The target was ribosome-binding factor A.

Target sequence: MLKGCHRAVKLERNLHKEIAIIIQQRLKDPRLNEFITISEVKLSLDLSYAKIFVTFLKEKNKKKIKLMLFVLQRSSSYIRSILNKNIYLRIVPKLFFIHDVSFLNGIFISKLIDKNMPS

Starting minibinder sequence: SEKERQYEILMMIYLKAQVGEPPTEEEDKKIRSALKELFGSKADKAYELFKRDAPAALAKARDIIDNQ

A model of the two together, with the target as the first chain:
């Protein structure tokens, strides 16, 4: 159990680095026309999938953010194929891209959730 | 395949939720229907997982499709 935590953290760091490079250098889709930052990578306990938290530094339009998330998610098979060649892993985890709103959540999302909760 | 179609519906709703409001009542019906197609008798458990941790549920759904 504790051994799995150390190995998972090392793999998370390696995935973070490699996926950031792939997104920056290998994804040529013109719909990805913004700087994309990976803020965190979290592997599942069984290493079968990874949550890839991303931010879009200059984009605030929700429709454009949704489109970029869609493109990233559709690119997950391509990204995994490159990871398979670059990293000596038995099985490359499935990738799920998550819009990291944690900076915004500290102010905006918590207020929005309170308004939408029935009283 | 039908399961691939239902997976794509779940993915679209998941992605929309990340930038929009919570799923509508119509979208919730689509979620439940898709999970029934993908998970069968375990659909209710999958629904609770999808609400709590959508990537976890989507990963399990992908495994079902890939192993058929």
């Amino acid at each position: 159990m504790l051994k799995g935590c150390h190995r998972a953290v090392k793999l998370e760091r390696n995935l973070h680095k490699e996926i950031a490079i792939i997104i920056q250098q290998r994804l040529k889709d013109p719909r990805l026309n913004e700087f994309i930052t990976i803020s965190e990578v979290k592997l599942s306990l069984d290493l079968s999938y990874a949550k890839i938290f991303v931010t879009f530094l200059k984009e605030k339009n929700k429709k454009k953010i949704k489109l970029m998330l869609f493109v990233l998610q559709r690119s997950s098979s391509y990204i995994r194929s490159i990871l398979n060649k670059n990293i000596y892993l038995r099985i490359v985890p499935k990738l799920f891209f998550i819009h990291d709103v944690s900076f915004l959540n500290g102010i905006f999302i918590s207020k929005l959730i309170d308004k939408n909760m029935p009283s | 395949s039908e399961k691939e179609r239902q997976y794509e519906i779940l993915m679209m709703i998941y992605l929309k939720a990340q930038v929009g409001e919570p799923p509508t009542e119509e979208e919730d019906k689509k979620i439940r229907s898709a999970l029934k197609e993908l998970f069968g008798s375990k659909a209710d458990k999958a629904y609770e997982l999808f609400k709590r941790d959508a990537p976890a549920a989507l990963a399990k759904a992908r495994d079902i499709i890939d192993n058929q």

All structures and binding changes described here were computed predictions, and none was checked by experiment.

## Mutant 1: P55->F/R62->Q

Both replacements fell in binder helix 4, where P55 rested against target Y49, K51 and F96, and R62 lay against target K94. The pair was predicted to weaken binding greatly, so the starting design remained the baseline. F55 kept proline's partners and reached target I98, and Q62 still met K94, but the binder shifted and its D53 lost a salt bridge to target K51. The phenyl ring may have been too bulky for a site that fitted compact proline.

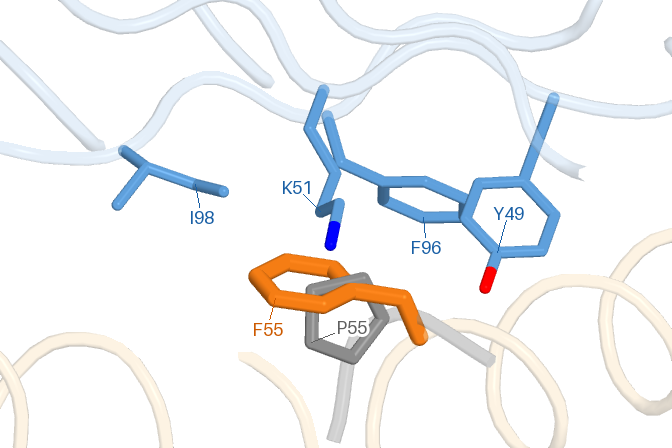
P55->F beside target Y49, K51, F96 and I98, with the old side chain gray, the new one orange and target residues blue. These views use one predicted model apiece and draw its polar contacts as dashes; the text goes by what most predictions agree on, which may be fewer bonds.

## Mutant 2: Q18->T/D53->Q

Q18, in binder helix 1, hydrogen-bonded to the backbone of target F97 and H99 and touched I98, while loop residue D53 paired with target K51. Predicted affinity was far lower, and the binder could not be placed reliably. Threonine was probably too short to reach that backbone, and neutral glutamine could not form a salt bridge.

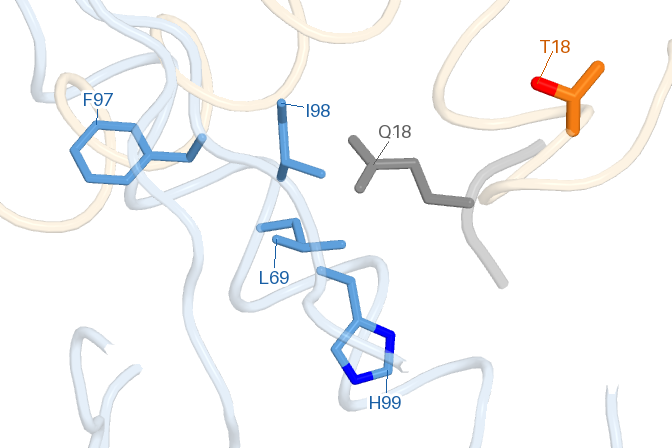
Q18->T, overlaid on the baseline pose, with target L69, F97, I98 and H99.

## Mutant 3: Q18->W/D63->W

Tryptophan replaced both Q18, the partner of target F97 and H99, and D63, which formed a salt bridge from helix 4 to target K94. This mutant was predicted to bind much more weakly. No dependable complex emerged, plausibly because the large rings could mimic neither glutamine's amide, which both donates and accepts hydrogen bonds, nor aspartate's charge.

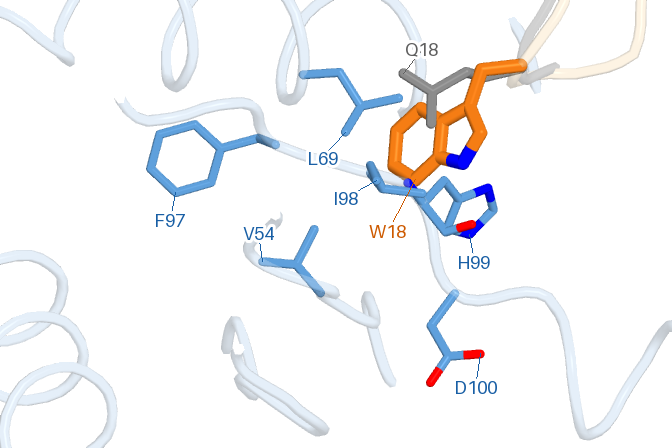
Q18->W, superimposed on the baseline pose, near target L69 and F97 through D100.

## Mutant 4: M11->Y/D66->E

M11 in helix 1 lay against target Q73 and F96, whereas D66 in helix 4 only grazed target K94. Together the replacements were predicted to diminish binding sharply, and the binder's position became uncertain. Flexible methionine may have fitted where a rigid ring could not, although E66 could also have contributed.

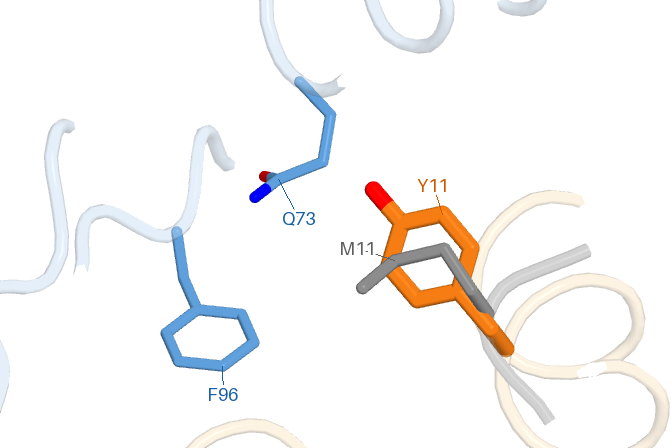
M11->Y with target Q73 and F96.

## Mutant 5: Y14->F/A54->P

Y14 in helix 1 hydrogen-bonded to the backbone of target F97, and A54, at the start of helix 4, had no consistent target partner. The mutant was predicted to bind more tightly and became the baseline, carrying both replacements forward.

F14 lacked the hydrogen bond and only brushed target F97 and I98, and P54 made no lasting contact, so the contacts did not explain the gain. Proline often suits a helix's first turn and may have steadied this one, while losing the hydroxyl may have made residue 14 easier to bury. Neither replacement was tested alone.

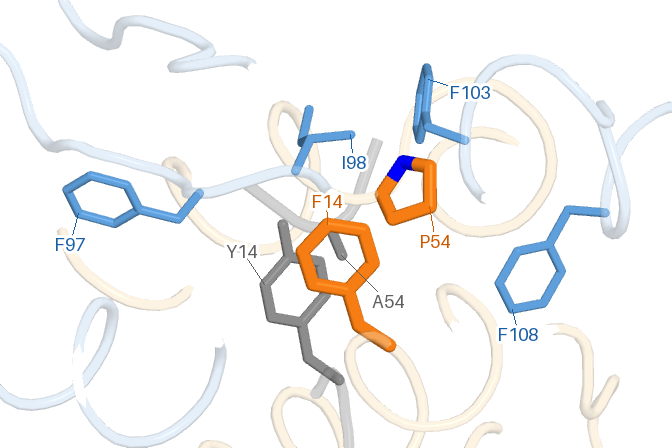
Y14->F/A54->P with target F97, I98, F103 and F108.

## Mutant 6: A56->W/L58->I

In helix 4, A56 touched target Y49 and L58 leaned on target F96. Predicted affinity fell far below that of the new baseline. W56 spread across target L43, S44, Y49, A50 and K51, and I58 still met F96, so lost contacts were not the explanation. Tryptophan may have crowded the site, or beta-branched isoleucine may have suited the helix less well. Touching more of the target did not guarantee a better design.

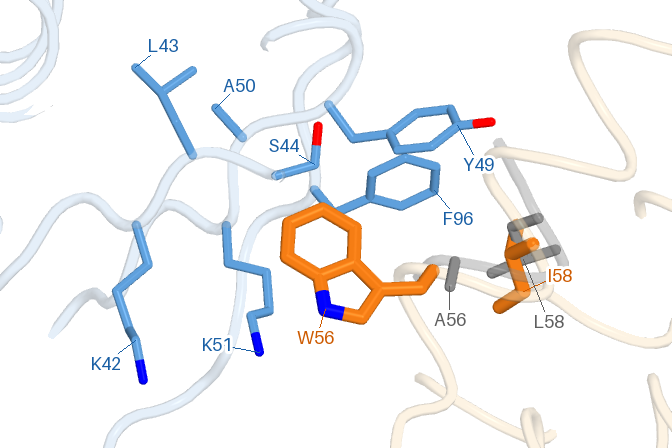
A56->W/L58->I with target L43, S44, Y49, A50, K51 and F96.

## Mutant 7: P55->Q/R62->V

Binder P55 sat against target Y49, K51 and F96, and R62 against target K94. These replacements were predicted to weaken binding severely. The new residues kept those partners, and Q55 added I98. Binder P22 gained target L112 and N116, and binder P23 gained I113, but binder V19 lost target K62 and the bridge from D53 to target K51 broke. That bridge had also broken in mutant 1, suggesting that proline at 55 helped position the nearby loop.

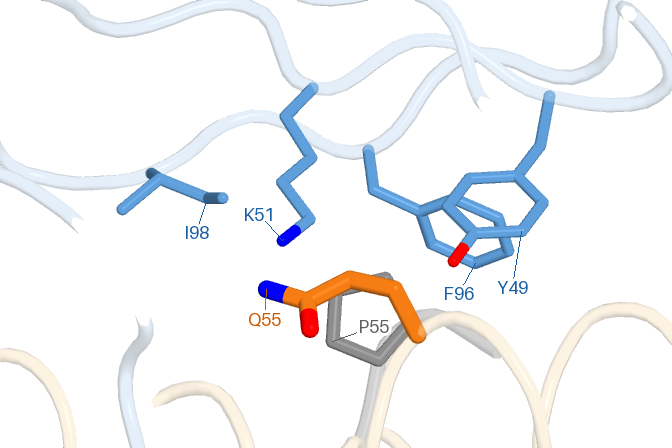
P55->Q among target Y49, K51, F96 and I98.

## Mutant 8: G20->L/D63->E

G20, in the loop after helix 1, had no regular target contact, while D63 paired with target K94. Much weaker binding was predicted, with no trustworthy placement of the binder. Glycine may have allowed a turn that leucine strained. Glutamate preserved the charge at 63, but its extra length could have spoiled the salt bridge's geometry.

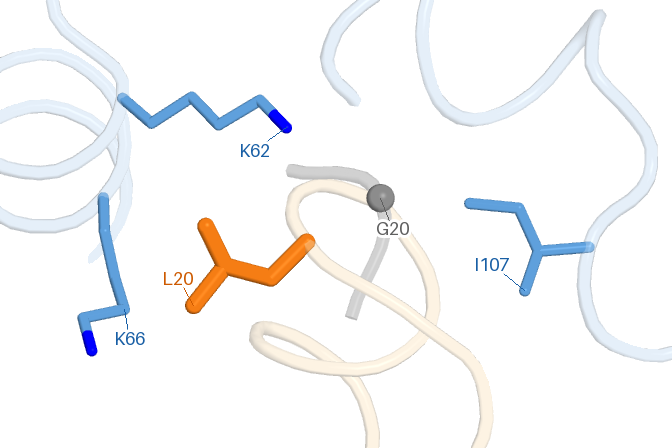
G20->L, overlaid on the baseline pose, with target K62, K66 and I107.

## Mutant 9: D53->L/A59->G

In this baseline, D53 hydrogen-bonded to target Y49 as well as pairing with K51, and A59 in helix 4 nestled against target Y49 and F96. The combination was predicted to diminish binding greatly and left the complex unresolved. Leucine could make neither polar interaction, while glycine removed a packing methyl group and tends to loosen helices. Either loss could have been responsible.

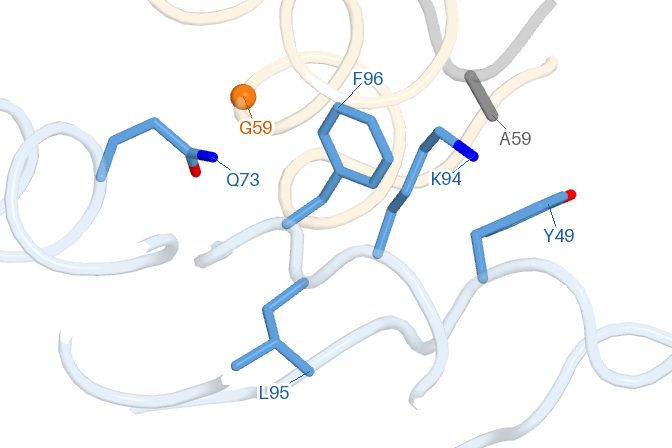
A59->G, laid onto the baseline pose, near target Y49, K94, L95 and F96.

## Mutant 10: P55->E/D63->T

This mutant altered P55, seated on target Y49, K51 and F96, and D63, the partner of target K94. Its predicted affinity was much lower, and its orientation on the target was unclear. Despite the nearby lysine, burying glutamate against two aromatic rings was probably costly, and threonine offered K94 no counter-charge.

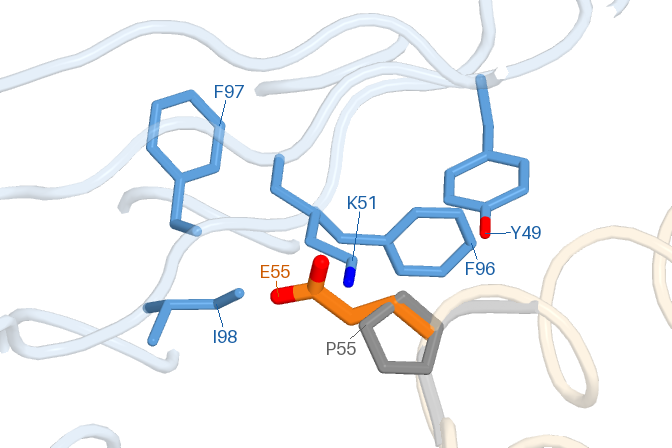
P55->E, overlaid on the baseline pose, with target Y49, K51, F96 and I98.

## Mutant 11: Y7->K/P23->Y

Y7 in helix 1 made only glancing contact with target F96, and loop residue P23 had no stable partner. The mutant was predicted to bind far more weakly and yielded no reliable arrangement. Such sparse original contacts could not account for the loss, so the replacements may instead have disturbed the binder's own shape.

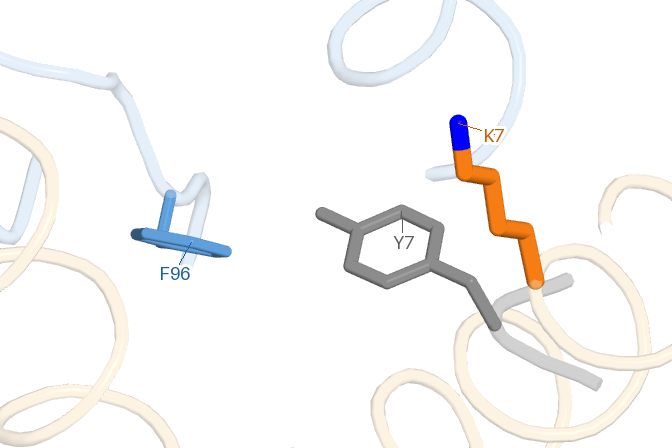
Y7->K, superimposed on the baseline pose, beside target F96.

## Mutant 12: Q18->A/D63->E

Binder Q18 held the backbone of target F97 and H99 and touched L69 and I98, while D63 bridged to target K94. Replacing them was predicted to weaken binding substantially, leaving the new contacts uncertain. Alanine's inability to make side-chain hydrogen bonds was a likely cause, though E63, shared with mutant 8, could not be assumed harmless.

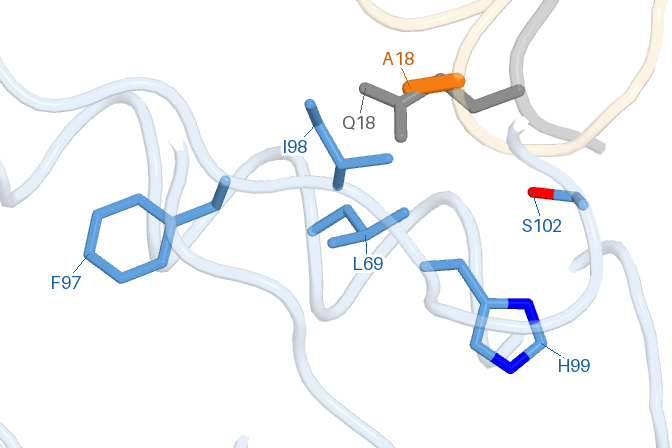
Q18->A with target L69, F97, I98, H99 and S102.

## Mutant 13: V19->N/A59->L

V19, at the end of helix 1, contacted target K62, I65 and K66, and A59 faced target Y49 and F96. Predicted affinity dropped steeply, and no convincing binding position was found. Polar asparagine probably matched isoleucine and the lysines' hydrocarbon stems poorly. Leucine may also have overfilled the space at 59, where glycine had perhaps left a gap.

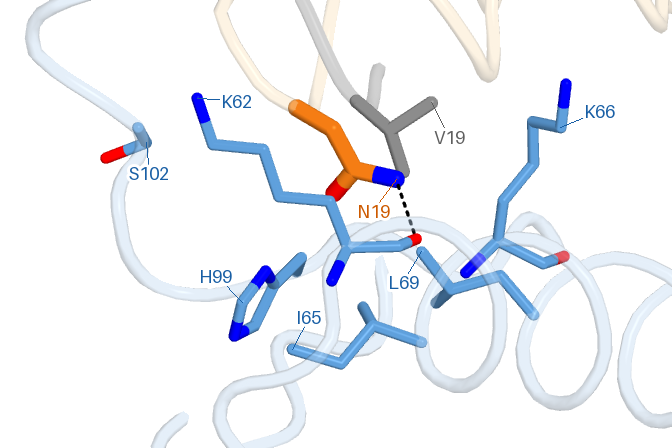
V19->N near target K62, I65, K66 and L69.

## Mutant 14: Y7->R/M11->I

On neighboring turns of helix 1, Y7 skimmed target F96 and M11 pressed against Q73 and F96. This pair was predicted to diminish binding heavily, and the modelled complex was too uncertain to interpret. Branched isoleucine may have lacked methionine's reach and flexibility, or a positive charge at 7, also present in mutant 11, may have been unfavorable.

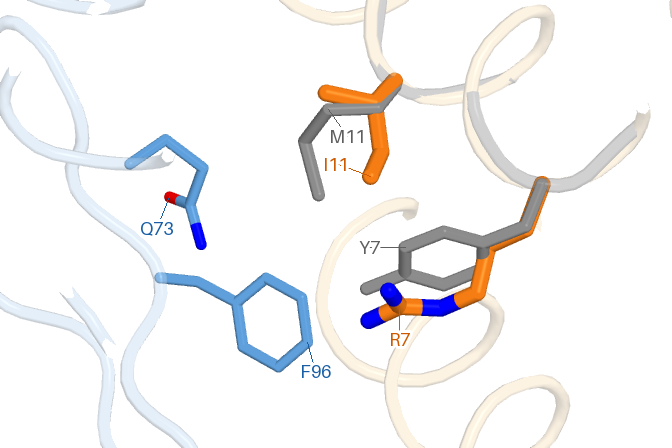
Y7->R/M11->I, overlaid on the baseline pose, with target Q73 and F96.

## Mutant 15: M12->V/R62->E

M12 in helix 1 rested on target F70, and R62 in helix 4 lay alongside target K94. The replacements were predicted to strengthen binding, and both were carried into the baseline.

V12 and E62 kept the same partners, but the binder shifted. Its A17 met target I109, and its own K51 formed a backbone-to-backbone hydrogen bond with target S110. Binder L15 traded target L69 for Q73, and V19 lost target K62. Reversing the charge beside K94 plausibly relieved repulsion, although E62 formed no salt bridge. Neutral Q62 and V62 might have offered some relief too, but each had come with the loss of P55. The smaller V12 could equally have helped the binder settle, so neither replacement earned sole credit.

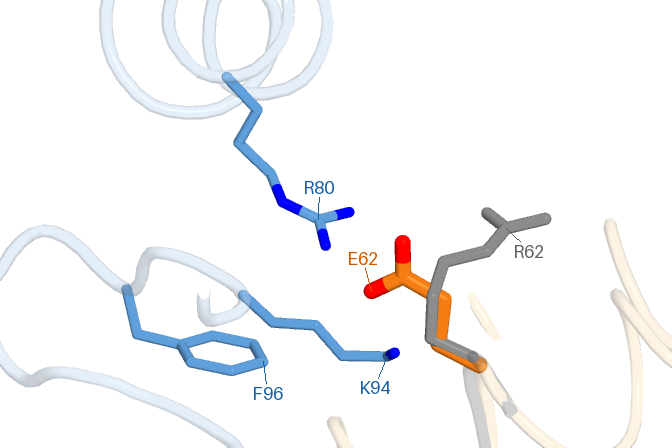
R62->E with target R80, K94 and F96.

## Mutant 16: Q18->A/D28->L

Q18 still hydrogen-bonded to the backbone of target F97 and H99 and touched I98, and its own backbone now bonded to H99 and S102. D28 in helix 2 had no persistent target contact. The mutant was predicted to bind much more weakly than the updated baseline.

A18 retained only the I98 contact and a backbone bond to H99. L28 reached target L112, binder F14 gained target F96 and I98, and binder V19 gained target L69. This added nonpolar packing apparently could not make up for glutamine's hydrogen bonds.

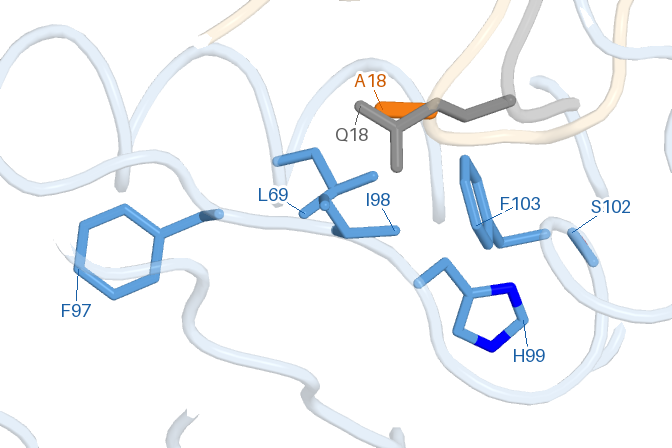
Q18->A amid target L69, F97, I98, H99, S102 and F103.

## Mutant 17: P23->Y/A57->L

Loop residue P23 now lay against target I113, while A57 in helix 4 had no regular target partner. Predicted affinity was lower, and the baseline stood. Neither new side chain held a target contact. Binder A17 lost target I109 and binder K51 lost target S110 and I113, while L15 and V19 regained target L69 and K62, respectively. The larger side chains seemed to have partly undone the shift seen in mutant 15.

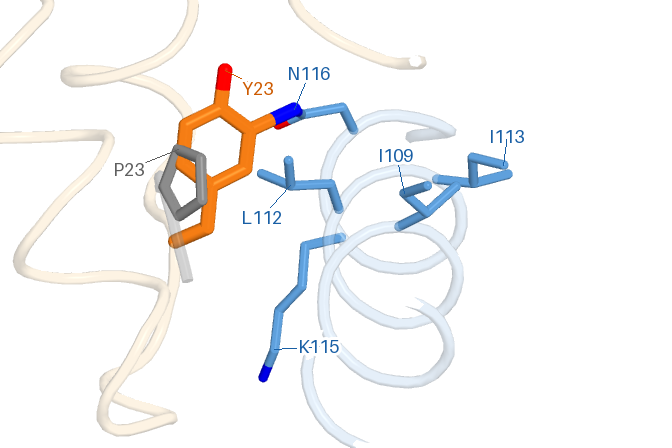
P23->Y near target I109, L112, I113, K115 and N116.

## The resulting design and its lessons

The best design was mutant 15, which carried Y14->F/A54->P from mutant 5 along with M12->V/R62->E. It was predicted to bind far more tightly than the starting design, with a confidently modelled interface.

Final sequence: SEKERQYEILMVIFLKAQVGEPPTEEEDKKIRSALKELFGSKADKAYELFKRDPPAALAKAEDIIDNQ

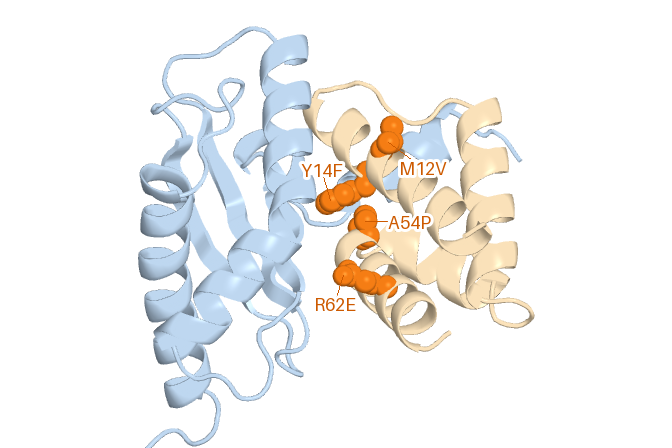
The final complex, with the target pale blue, the binder pale orange and side chains that differ from the start as orange spheres.

The predictions favored a binder that combined hydrogen bonds to the target backbone at F97 and H99 with close packing around F96. Binder Q18 supplied those bonds, and every mutant that replaced it fared far worse. Around it, the favored helix 1 side chains were nonpolar: flexible M11 on target Q73 and F96, V12 and L15 on F70, and V19 on I65 and K66. The hydroxyl at binder position 14 was dispensable, at least alongside P54.

In helix 4, the predictions favored compact P55, A56 and A59 against target Y49, with L58 joining P55 and A59 on F96. Acidic residues complemented the flanking lysines, with binder D53 at target K51 and binder E62 and D63 at target K94. Binder A17, P22, P23, F50, K51 and P54 extended the interface along the target helix from I109 to D114, and binder E21 paired with target K66.

Because replacements always came in pairs, lessons about single positions remained inferences. With that limit, the predictions argued against losing the binder's amide at 18, methionine at 11 or aspartates at 53 and 63, adding bulk at 55, 56 or 59, and replacing the loop residues G20 and P23.